# Editing a minibinder against archemetzincin

Target, an archemetzincin from candidate-phylum bacteria (possibly a single domain): MKYIYLKTIGLVKPTILENLVKSLDMLFPFQSKLIVDEENPLFAFEPKRDQYYAKKMIEKLAGELPLDCEKLVGITDVDLCTPVLTFVYGEAQLSGNVAVVSLNRLRQEFYYLPHNDALLVERLLKECIHELGHCYGLFHCNNSKCVMCFSNSIISIDNKKKNFCVGCKEFVDKTIRKENYA

Starting binder, 93 residues: MKLEEYLSKEDAEELARLYIELDEADFDEYDEIEEKIYAILEKMGVDKEEFEEMKERGEIFPFLRALKRLLIDQMEEYGEDVEELREFFKYIL

Folding the sequences together gives this model.
């Protein structure tokens, strides 16, 4: 029996995590487990950018996978970047086991707008499902309503649905069967 | 953006492969690879500060799409040498 793990990297409000777990349990054929790690991810910090490298978090998490882990998604509140991109909402191992997602630019506060936890949870769910799609081997989708649609702005995230389109869903389901039951 | 007015296909391929190298690099290799990238960008009349401002405005994605477009012939070929280019653009765009 395998689980989708959600692991905090630094401080994350518990109610956000509880709602995320419930939603993932309804969308994938795996139950979710939560690991809380409130330690500041200084090992990933780049002072010149005032940001954290997503790859460093992924590498650390990949070295610490539970034995019963299907996939693991790190959840952090710090701002993420890559060497190529000024920022990312998340990053994943393509056809791998680990992803990371940041709340930082999903918050209304980042855009100088009123606080909204319900919207934050909705955005977080979309981003988590998107990164899990990459873990199952999906690239970006041309359907602007598919969760796998390329999203480089919060408007793009808000415009797409949390669901895979039919084609992406079939791909993920086939991959899950191959990795677990073939 | 009209990258073909500023870059040869050879320089464009080198730039794309430098981005792949950067994405896969160890932490201590980033600066060296980035300097090679900036050297190519200077051929376009864009210095480091201007390019960083472009990235902060979100213009890195139109730039990467233009780079992909310039290289489309290479990406339609078969072989391990072009597969990395194909997968990079599929993942990042």
């Amino acid at each position: 029996m395998k689980y989708i793990y959600l692991k905090t990297i630094g401080l994350v409000k518990p109610t956000i995590l509880e709602n995320l777990v419930k939603s993932l349990d309804m969308l994938f054929p795996f139950q979710s487990k939560l690991i809380v790690d409130e330690e500041n991810p200084l090992f990933a910090f780049e002072p010149k950018r005032d940001q954290y490298y997503a790859k460093k978090m992924i590498e650390k998490l990949a070295g610490e996978l539970p034995l019963d882990c299907e996939k693991l998604v790190g959840i952090t509140d710090v701002d993420l970047c890559t060497p190529v991109l000024t920022f990312v909402y998340g990053e994943a191992q393509l056809s791998g086991n680990v992803a990371v997602v940041s709340l930082n630019r999903l918050r209304q506060e980042f855009y100088y707008l009123p606080h909204n936890d319900a919207l934050l949870v909705e955005r977080l769910l979309k981003e988590c499902i998107h990164e899990l799609g990459h873990c199952y081997g999906l690239f970006h989708c041309n359907n602007s309503k598919c969760v796998m649609c390329f999203s480089n702005s919060i408007i793009s995230i808000d415009n797409k649905k949390k669901n895979f389109c039919v084609g992406c869903k079939e791909f993920v389901d086939k991959t899950i069967r191959k990795e677990n039951y073939a | 953006m009209k990258l073909e007015e500023y870059l040869s296909k050879e320089d464009a391929e080198e730039l794309a492969r430098l981005y792949i190298e950067l994405d896969e690099a160890d932490f201590d290799e980033y600066d060296e690879i980035e300097e090679k990238i900036y050297a190519i960008l200077e051929k376009m009349g864009v210095d480091k500060e201007e390019f960083e401002e472009m990235k902060e405005r979100g213009e890195i994605f139109p730039f990467l799409r233009a780079l992909k477009r310039l290289l489309i012939d290479q990406m339609e070929e078969y072989g391990e040498d072009v597969e990395e280019l194909r997968e990079f653009f599929k993942y990042i765009l």

The target site has a hydrophobic loop, Pro83 to Leu85, and a patch formed by Tyr53, Lys55 and Lys56. It also includes Glu91, Ala92, Leu94, His134, Phe139, His140, Phe150 and Asn152.

In the starting model, binder residues between Tyr19 and Tyr30 meet the loop and the lysine patch. Binder Phe61 lies against target Leu85, Phe150 and Asn152, while the binder's last helix reaches target His134, Phe139 and His140. Structures and outcomes are computed, not measured: each effect reflects how a predicted interface is rated. All edits are to the binder.

## 1. Positions 90 and 93

Lysine 90 to valine with leucine 93 to methionine comes out far behind the start in the prediction. Lys90 had rested on target Phe139, and Leu93 had grazed target His140 and Phe150. The variant cannot be placed reliably, so its contacts are unknown. The start remains the running best.

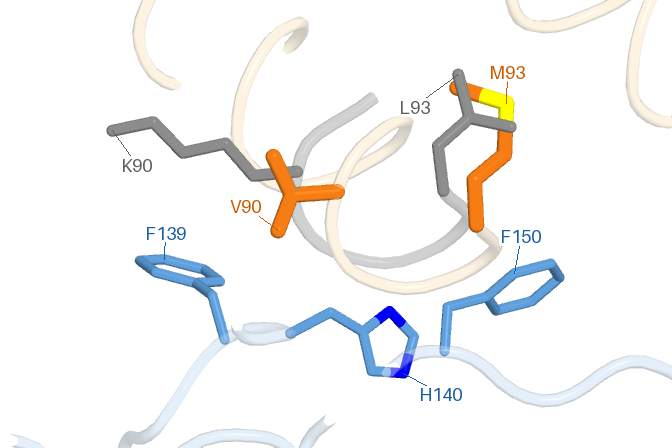
Lysine 90 to valine and leucine 93 to methionine near target Phe139, His140 and Phe150, with old side chains gray, new ones orange and target residues blue. Throughout, dashed lines are the polar contacts of just the one model drawn; some don't hold up in repeat predictions, and the text doesn't count them.

## 2. Positions 24 and 27

With glutamate 24 to isoleucine and phenylalanine 27 to alanine, computed binding goes down sharply. The Glu24 backbone had hydrogen-bonded to target Lys55, and Phe27 had covered target Tyr53 and Lys56. No dependable complex emerges. Alanine probably cannot replace the ring's surface, though either edit could be responsible.

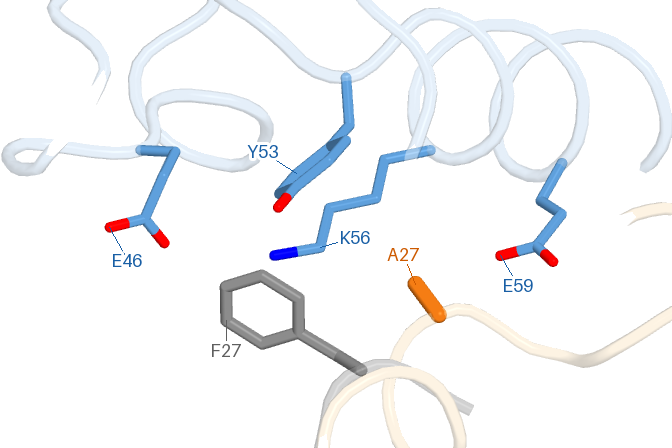
Phenylalanine 27 to alanine beside target Glu46, Tyr53 and Lys56.

## 3. Positions 90 and 91

Lysine 90 to glycine with tyrosine 91 to histidine is favored by the calculation, and both edits enter the running best. His91 keeps tyrosine's hydrogen bond to the target Ala92 backbone and its contact with target His134, but gives up target Glu91, Phe139 and His140. Gly90 only skims the last two.

Elsewhere, binder Glu87 gains contact with target Leu94, and the Leu93 backbone bonds to target His140. A backbone bond to target Lys55 shifts from binder Ala25 to Asp23. The smaller residues may let the helix end settle differently.

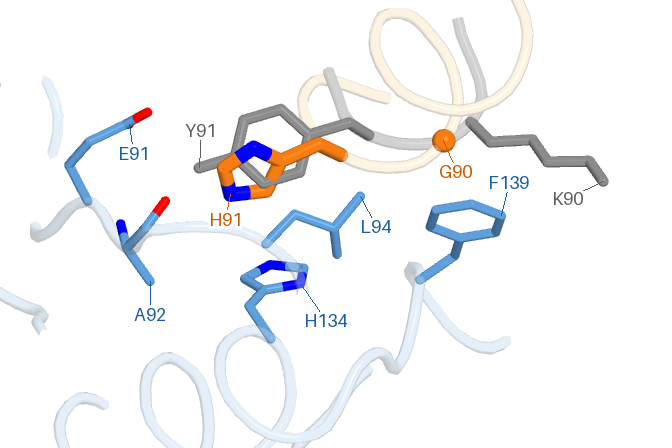
Tyrosine 91 to histidine and lysine 90 to glycine among target Glu91, Ala92, Leu94, His134 and Phe139.

## 4. Positions 30, 87 and 93

This variant combines tyrosine 30 to asparagine, glutamate 87 to asparagine and leucine 93 to lysine. The predicted effect is strongly negative, and the binder's placement is uncertain. Tyr30 had bridged target Tyr53 and Pro83, Glu87 had met target Leu94, and the Leu93 backbone had bonded to target His140. Lost hydrophobic surface is one plausible cause.

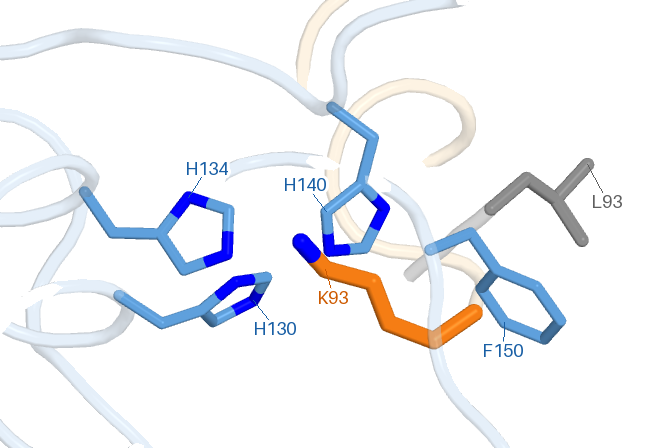
Leucine 93 to lysine, overlaid on the earlier design's pose, near target His134, His140 and Phe150.

## 5. Positions 27 and 65

Phenylalanine 27 to glutamate with arginine 65 to isoleucine is expected to reduce affinity. Ring contacts with target Ala44, Tyr53 and Lys56 give way to a salt bridge with Lys56, which brings the new carboxylate near the like charge of target Glu46. Ile65 loses arginine's faint contact with target Phe150. Binder Glu87 also moves from target Leu94 to Phe139, and binder Ile92 leaves target Leu85, so the cost has several possible sources.

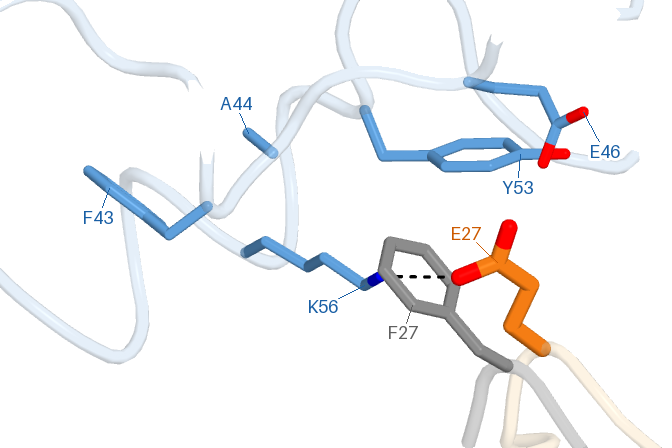
Phenylalanine 27 to glutamate beside target Ala44, Glu46, Tyr53 and Lys56.

## 6. Positions 22 and 23

After leucine 22 to tyrosine and aspartate 23 to threonine, computed binding goes down steeply. Leu22 had fitted against target Pro83 and Val84, and the Asp23 backbone had bonded to target Lys55. Tyrosine may be too bulky beside this loop, but there is no trustworthy structure to check.

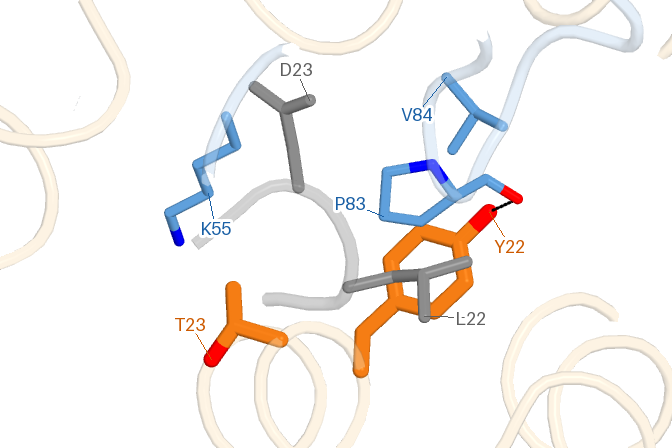
Leucine 22 to tyrosine and aspartate 23 to threonine near target Lys55, Pro83 and Val84.

## 7. Positions 24 and 61

Glutamate 24 to aspartate with phenylalanine 61 to glutamate is heavily disfavored by the calculation. Asp24 keeps the backbone bond to target Lys55 but loses the salt bridge that Glu24 makes in the running best. Binder Ala25 regains its own backbone bond there. Glu61 retains target Phe150 while losing Leu85 and Asn152, and its charge is probably a poor match for that largely nonpolar surface.

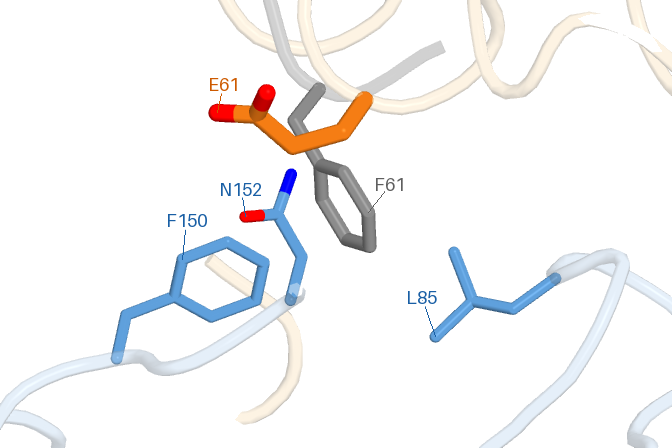
Phenylalanine 61 to glutamate against target Leu85, Phe150 and Asn152.

## 8. Positions 58 and 90

Glycine 58 to lysine and glycine 90 to phenylalanine together fall far behind in the prediction. Gly58 had brushed target Asn152, and Gly90 target Phe139 and His140. The variant finds no convincing placement. One or both sites may need glycine's small size or backbone freedom.

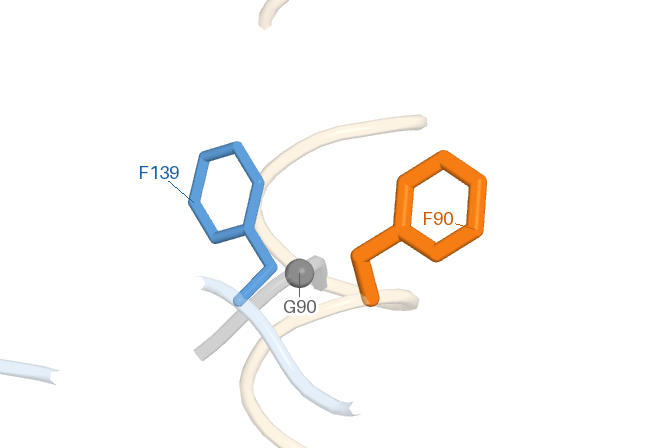
Glycine 90 to phenylalanine beside target Phe139.

## 9. Positions 19, 55 and 87

For tyrosine 19 to threonine, lysine 55 to phenylalanine and glutamate 87 to tryptophan, the predicted effect is large and negative. Tyr19 had leaned on target Val84, the binder's own Lys55 had skimmed target Val84 and Thr86, and Glu87 had met target Leu94. Removing one ring and adding others could spoil the fit, but the modelled complex is too uncertain to show how.

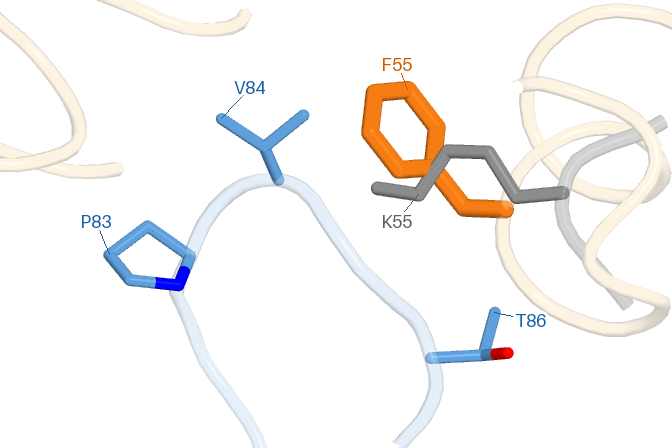
Binder lysine 55 to phenylalanine near target Pro83, Val84 and Thr86.

## 10. Positions 24 and 60

Glutamate 24 to arginine with isoleucine 60 to threonine is expected to reduce affinity greatly. Arg24 preserves the backbone bond to target Lys55, but the salt bridge goes, and a positive charge may be unwelcome there. Position 60 trades glancing contact with target Val84 and Leu85 for Thr86.

Binder Ala25 gains a backbone bond to target Lys55 and Leu64 reaches target Val84, while binder Glu87 and Ile92 part from target Leu94 and Leu85, respectively.

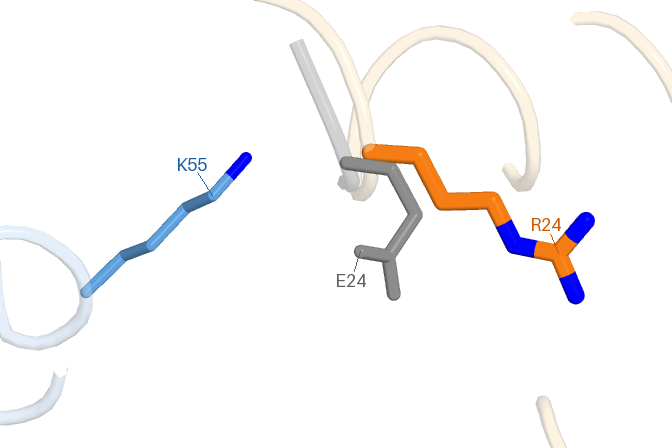
Glutamate 24 to arginine beside target Lys55.

## 11. Positions 65 and 93

With arginine 65 to tyrosine and leucine 93 to isoleucine, computed binding goes down a long way. Arg65 had only grazed target Phe150, and Leu93 had bonded to target His140 through its backbone. The variant has no reliable bound arrangement, and these earlier contacts do not explain so large a loss.

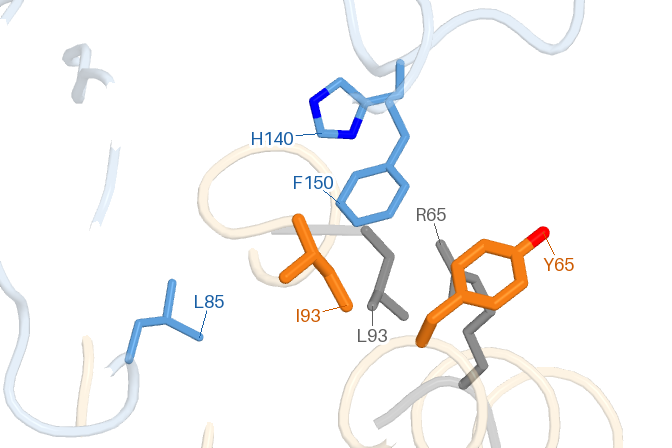
Leucine 93 to isoleucine and arginine 65 to tyrosine near target Leu85, His140 and Phe150.

## 12. Positions 24 and 27

Glutamate 24 to asparagine with phenylalanine 27 to glutamate comes out ahead in the prediction, and both edits are carried forward. Asn24 keeps the backbone bond to target Lys55 without the salt bridge. Glu27 lies along target Lys56 and forms a salt bridge with it, despite nearby target Glu46.

The same glutamate appeared in variant 5, which came out behind, so the accompanying edit matters. Neutralizing position 24 may make room for a new charge in this acidic stretch of the binder, or losing Arg65 may have caused the earlier setback.

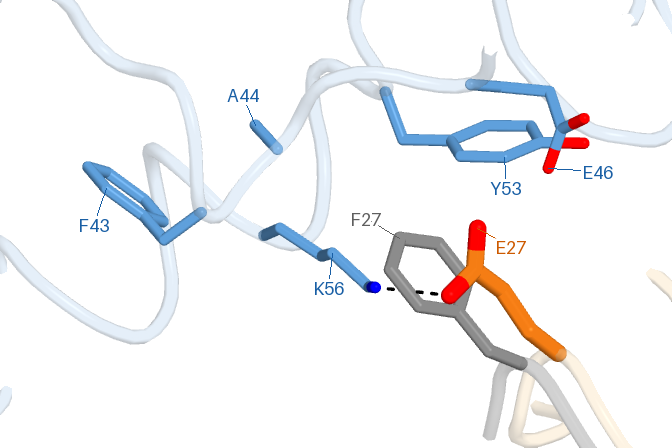
Phenylalanine 27 to glutamate among target Phe43, Glu46, Tyr53 and Lys56.

## 13. Positions 22 and 87

Leucine 22 to alanine with glutamate 87 to aspartate is strongly disfavored by the calculation. Ala22 scarcely reaches target Pro83 and Val84. Asp87 holds target Leu94 but loses Phe139, which Glu87 also touches in the running best.

Binder Glu27 loses its salt bridge, Tyr30 leaves target Tyr53, and Asn24 bonds to target Lys55 by its side chain instead of its backbone. The shorter residues seem to loosen the surrounding interface.

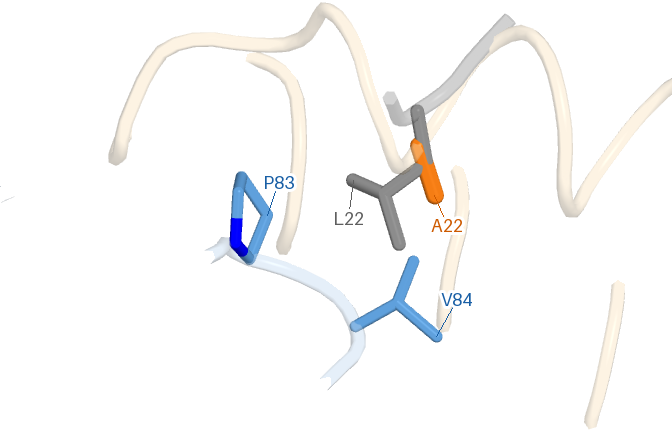
Leucine 22 to alanine against target Pro83 and Val84.

## 14. Positions 25 and 86

The edits are alanine 25 to histidine and arginine 86 to glutamine, and the predicted effect is sharply negative. His25 makes a backbone bond to target Lys55, which Ala25 only brushes in the running best. Gln86, like arginine, stays at the edge of target Phe139. The contacts leave this result unexplained.

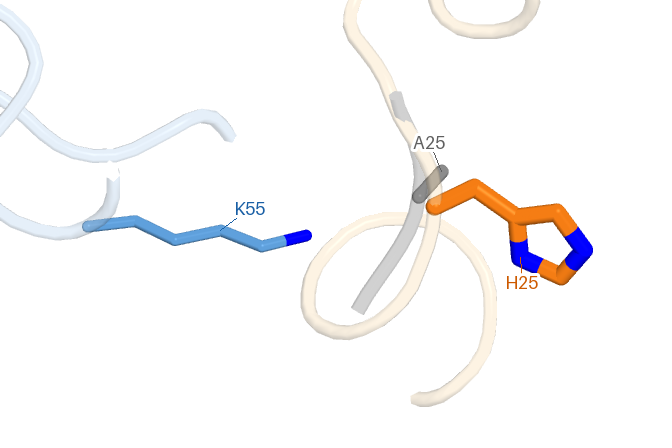
Alanine 25 to histidine beside target Lys55.

## 15. Positions 23 and 30

Aspartate 23 to phenylalanine with tyrosine 30 to valine lands far behind in the prediction. Phe23 presses against target Glu91, whereas aspartate had lightly touched target Lys55, Pro83 and Val84. Val30 keeps target Pro83 but loses Tyr53. Valine appears too short to span both, and a nonpolar ring beside a carboxylate may offer little in return.

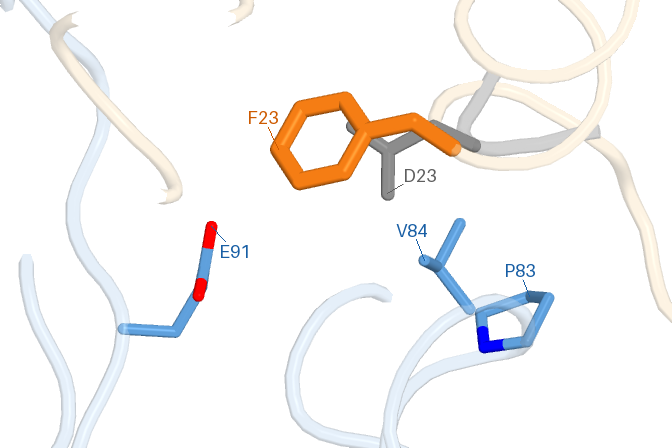
Aspartate 23 to phenylalanine near target Pro83, Val84 and Glu91.

## 16. Positions 22, 55 and 61

With leucine 22 to lysine, lysine 55 to leucine and phenylalanine 61 to leucine, computed binding goes down. Lys22 stays against target Pro83 and hydrogen-bonds to its backbone, but loses target Val84. Binder Leu55 grazes only target Thr86. Leu61 keeps target Leu85, Phe150 and Asn152. That preserved packing may be why the loss is milder than in other variants at positions 22 and 61.

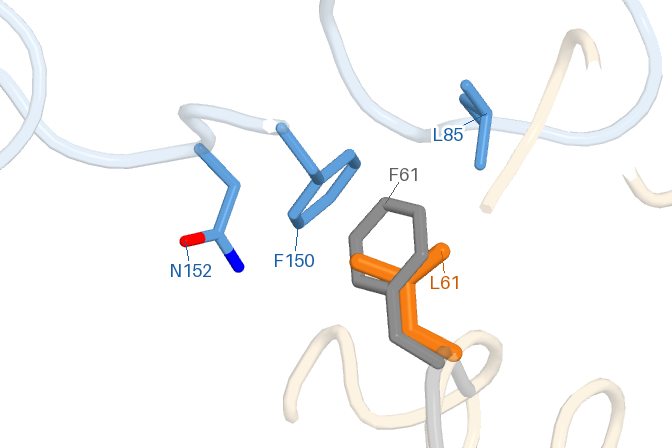
Phenylalanine 61 to leucine against target Leu85, Phe150 and Asn152.

## 17. Positions 23, 71 and 78

Aspartate 23 to histidine, leucine 71 to glycine and tyrosine 78 to lysine are together expected to enhance affinity, and all join the running best. His23 keeps faint contacts with target Lys55, Pro83 and Val84 and now also brushes Glu91. Positions 71 and 78 have no lasting target contact before or after, and binder Ile92 leaves target Leu85. Removing a negative charge near target Glu91 may help, but the contacts offer no clear explanation.

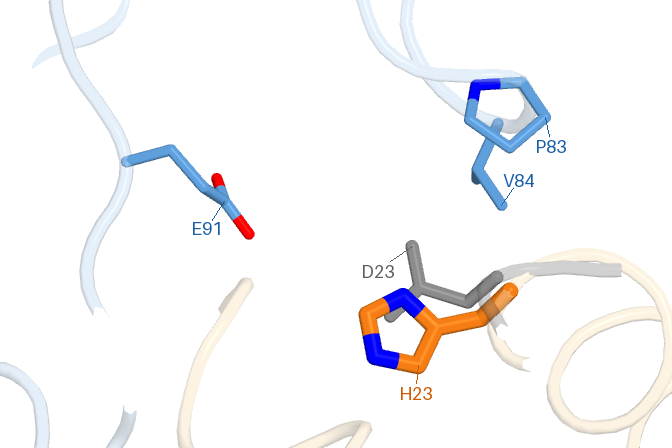
Aspartate 23 to histidine near target Pro83, Val84 and Glu91.

## The resulting design

Variant 17 is the overall best, far ahead of the start in the prediction and with a confidently modelled interface. It carries His23, Asn24, Glu27, Gly71, Lys78, Gly90 and His91.

Final sequence: MKLEEYLSKEDAEELARLYIELHNADEDEYDEIEEKIYAILEKMGVDKEEFEEMKERGEIFPFLRALKRLGIDQMEEKGEDVEELREFFGHIL

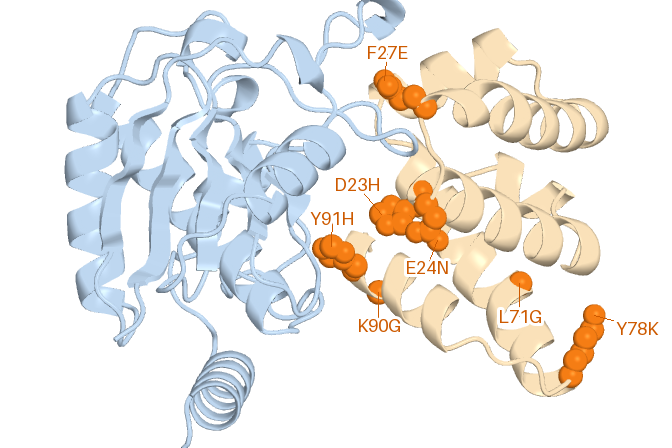
The whole final complex, with the target pale blue, the binder pale orange and side chains that differ from the start as orange spheres.

## What this target wants from a binder

Every variant combines edits, so preferences at single positions are inferences. The predictions favor nonpolar cover for the target's hydrophobic loop: binder Tyr19 on target Val84, a medium-sized Leu22 on target Pro83 and Val84, and an aromatic Tyr30 spanning target Pro83 and Tyr53. A large hydrophobic residue, Phe61, covers target Leu85, Phe150 and Asn152.

At the lysine patch, they favor backbone hydrogen bonds from binder Asn24 and Ala25 to target Lys55. A salt bridge from Glu27 to target Lys56 is favored when paired with the neutral Asn24.

At the binder's C-terminus, they favor a small Gly90 together with His91, which finally rests on target Leu94 and His134. Binder Glu87 also meets target Leu94, and the Leu93 backbone bonds to target His140.

The calculations disfavor variants that shrink or enlarge Leu22, remove the ring at 19 or 30, put a charge at 61, place arginine at 24 or add bulk at 58 and 90. Every variant replacing Arg65 or Leu93 also falls behind, so a residue with little side-chain contact is not necessarily free to change.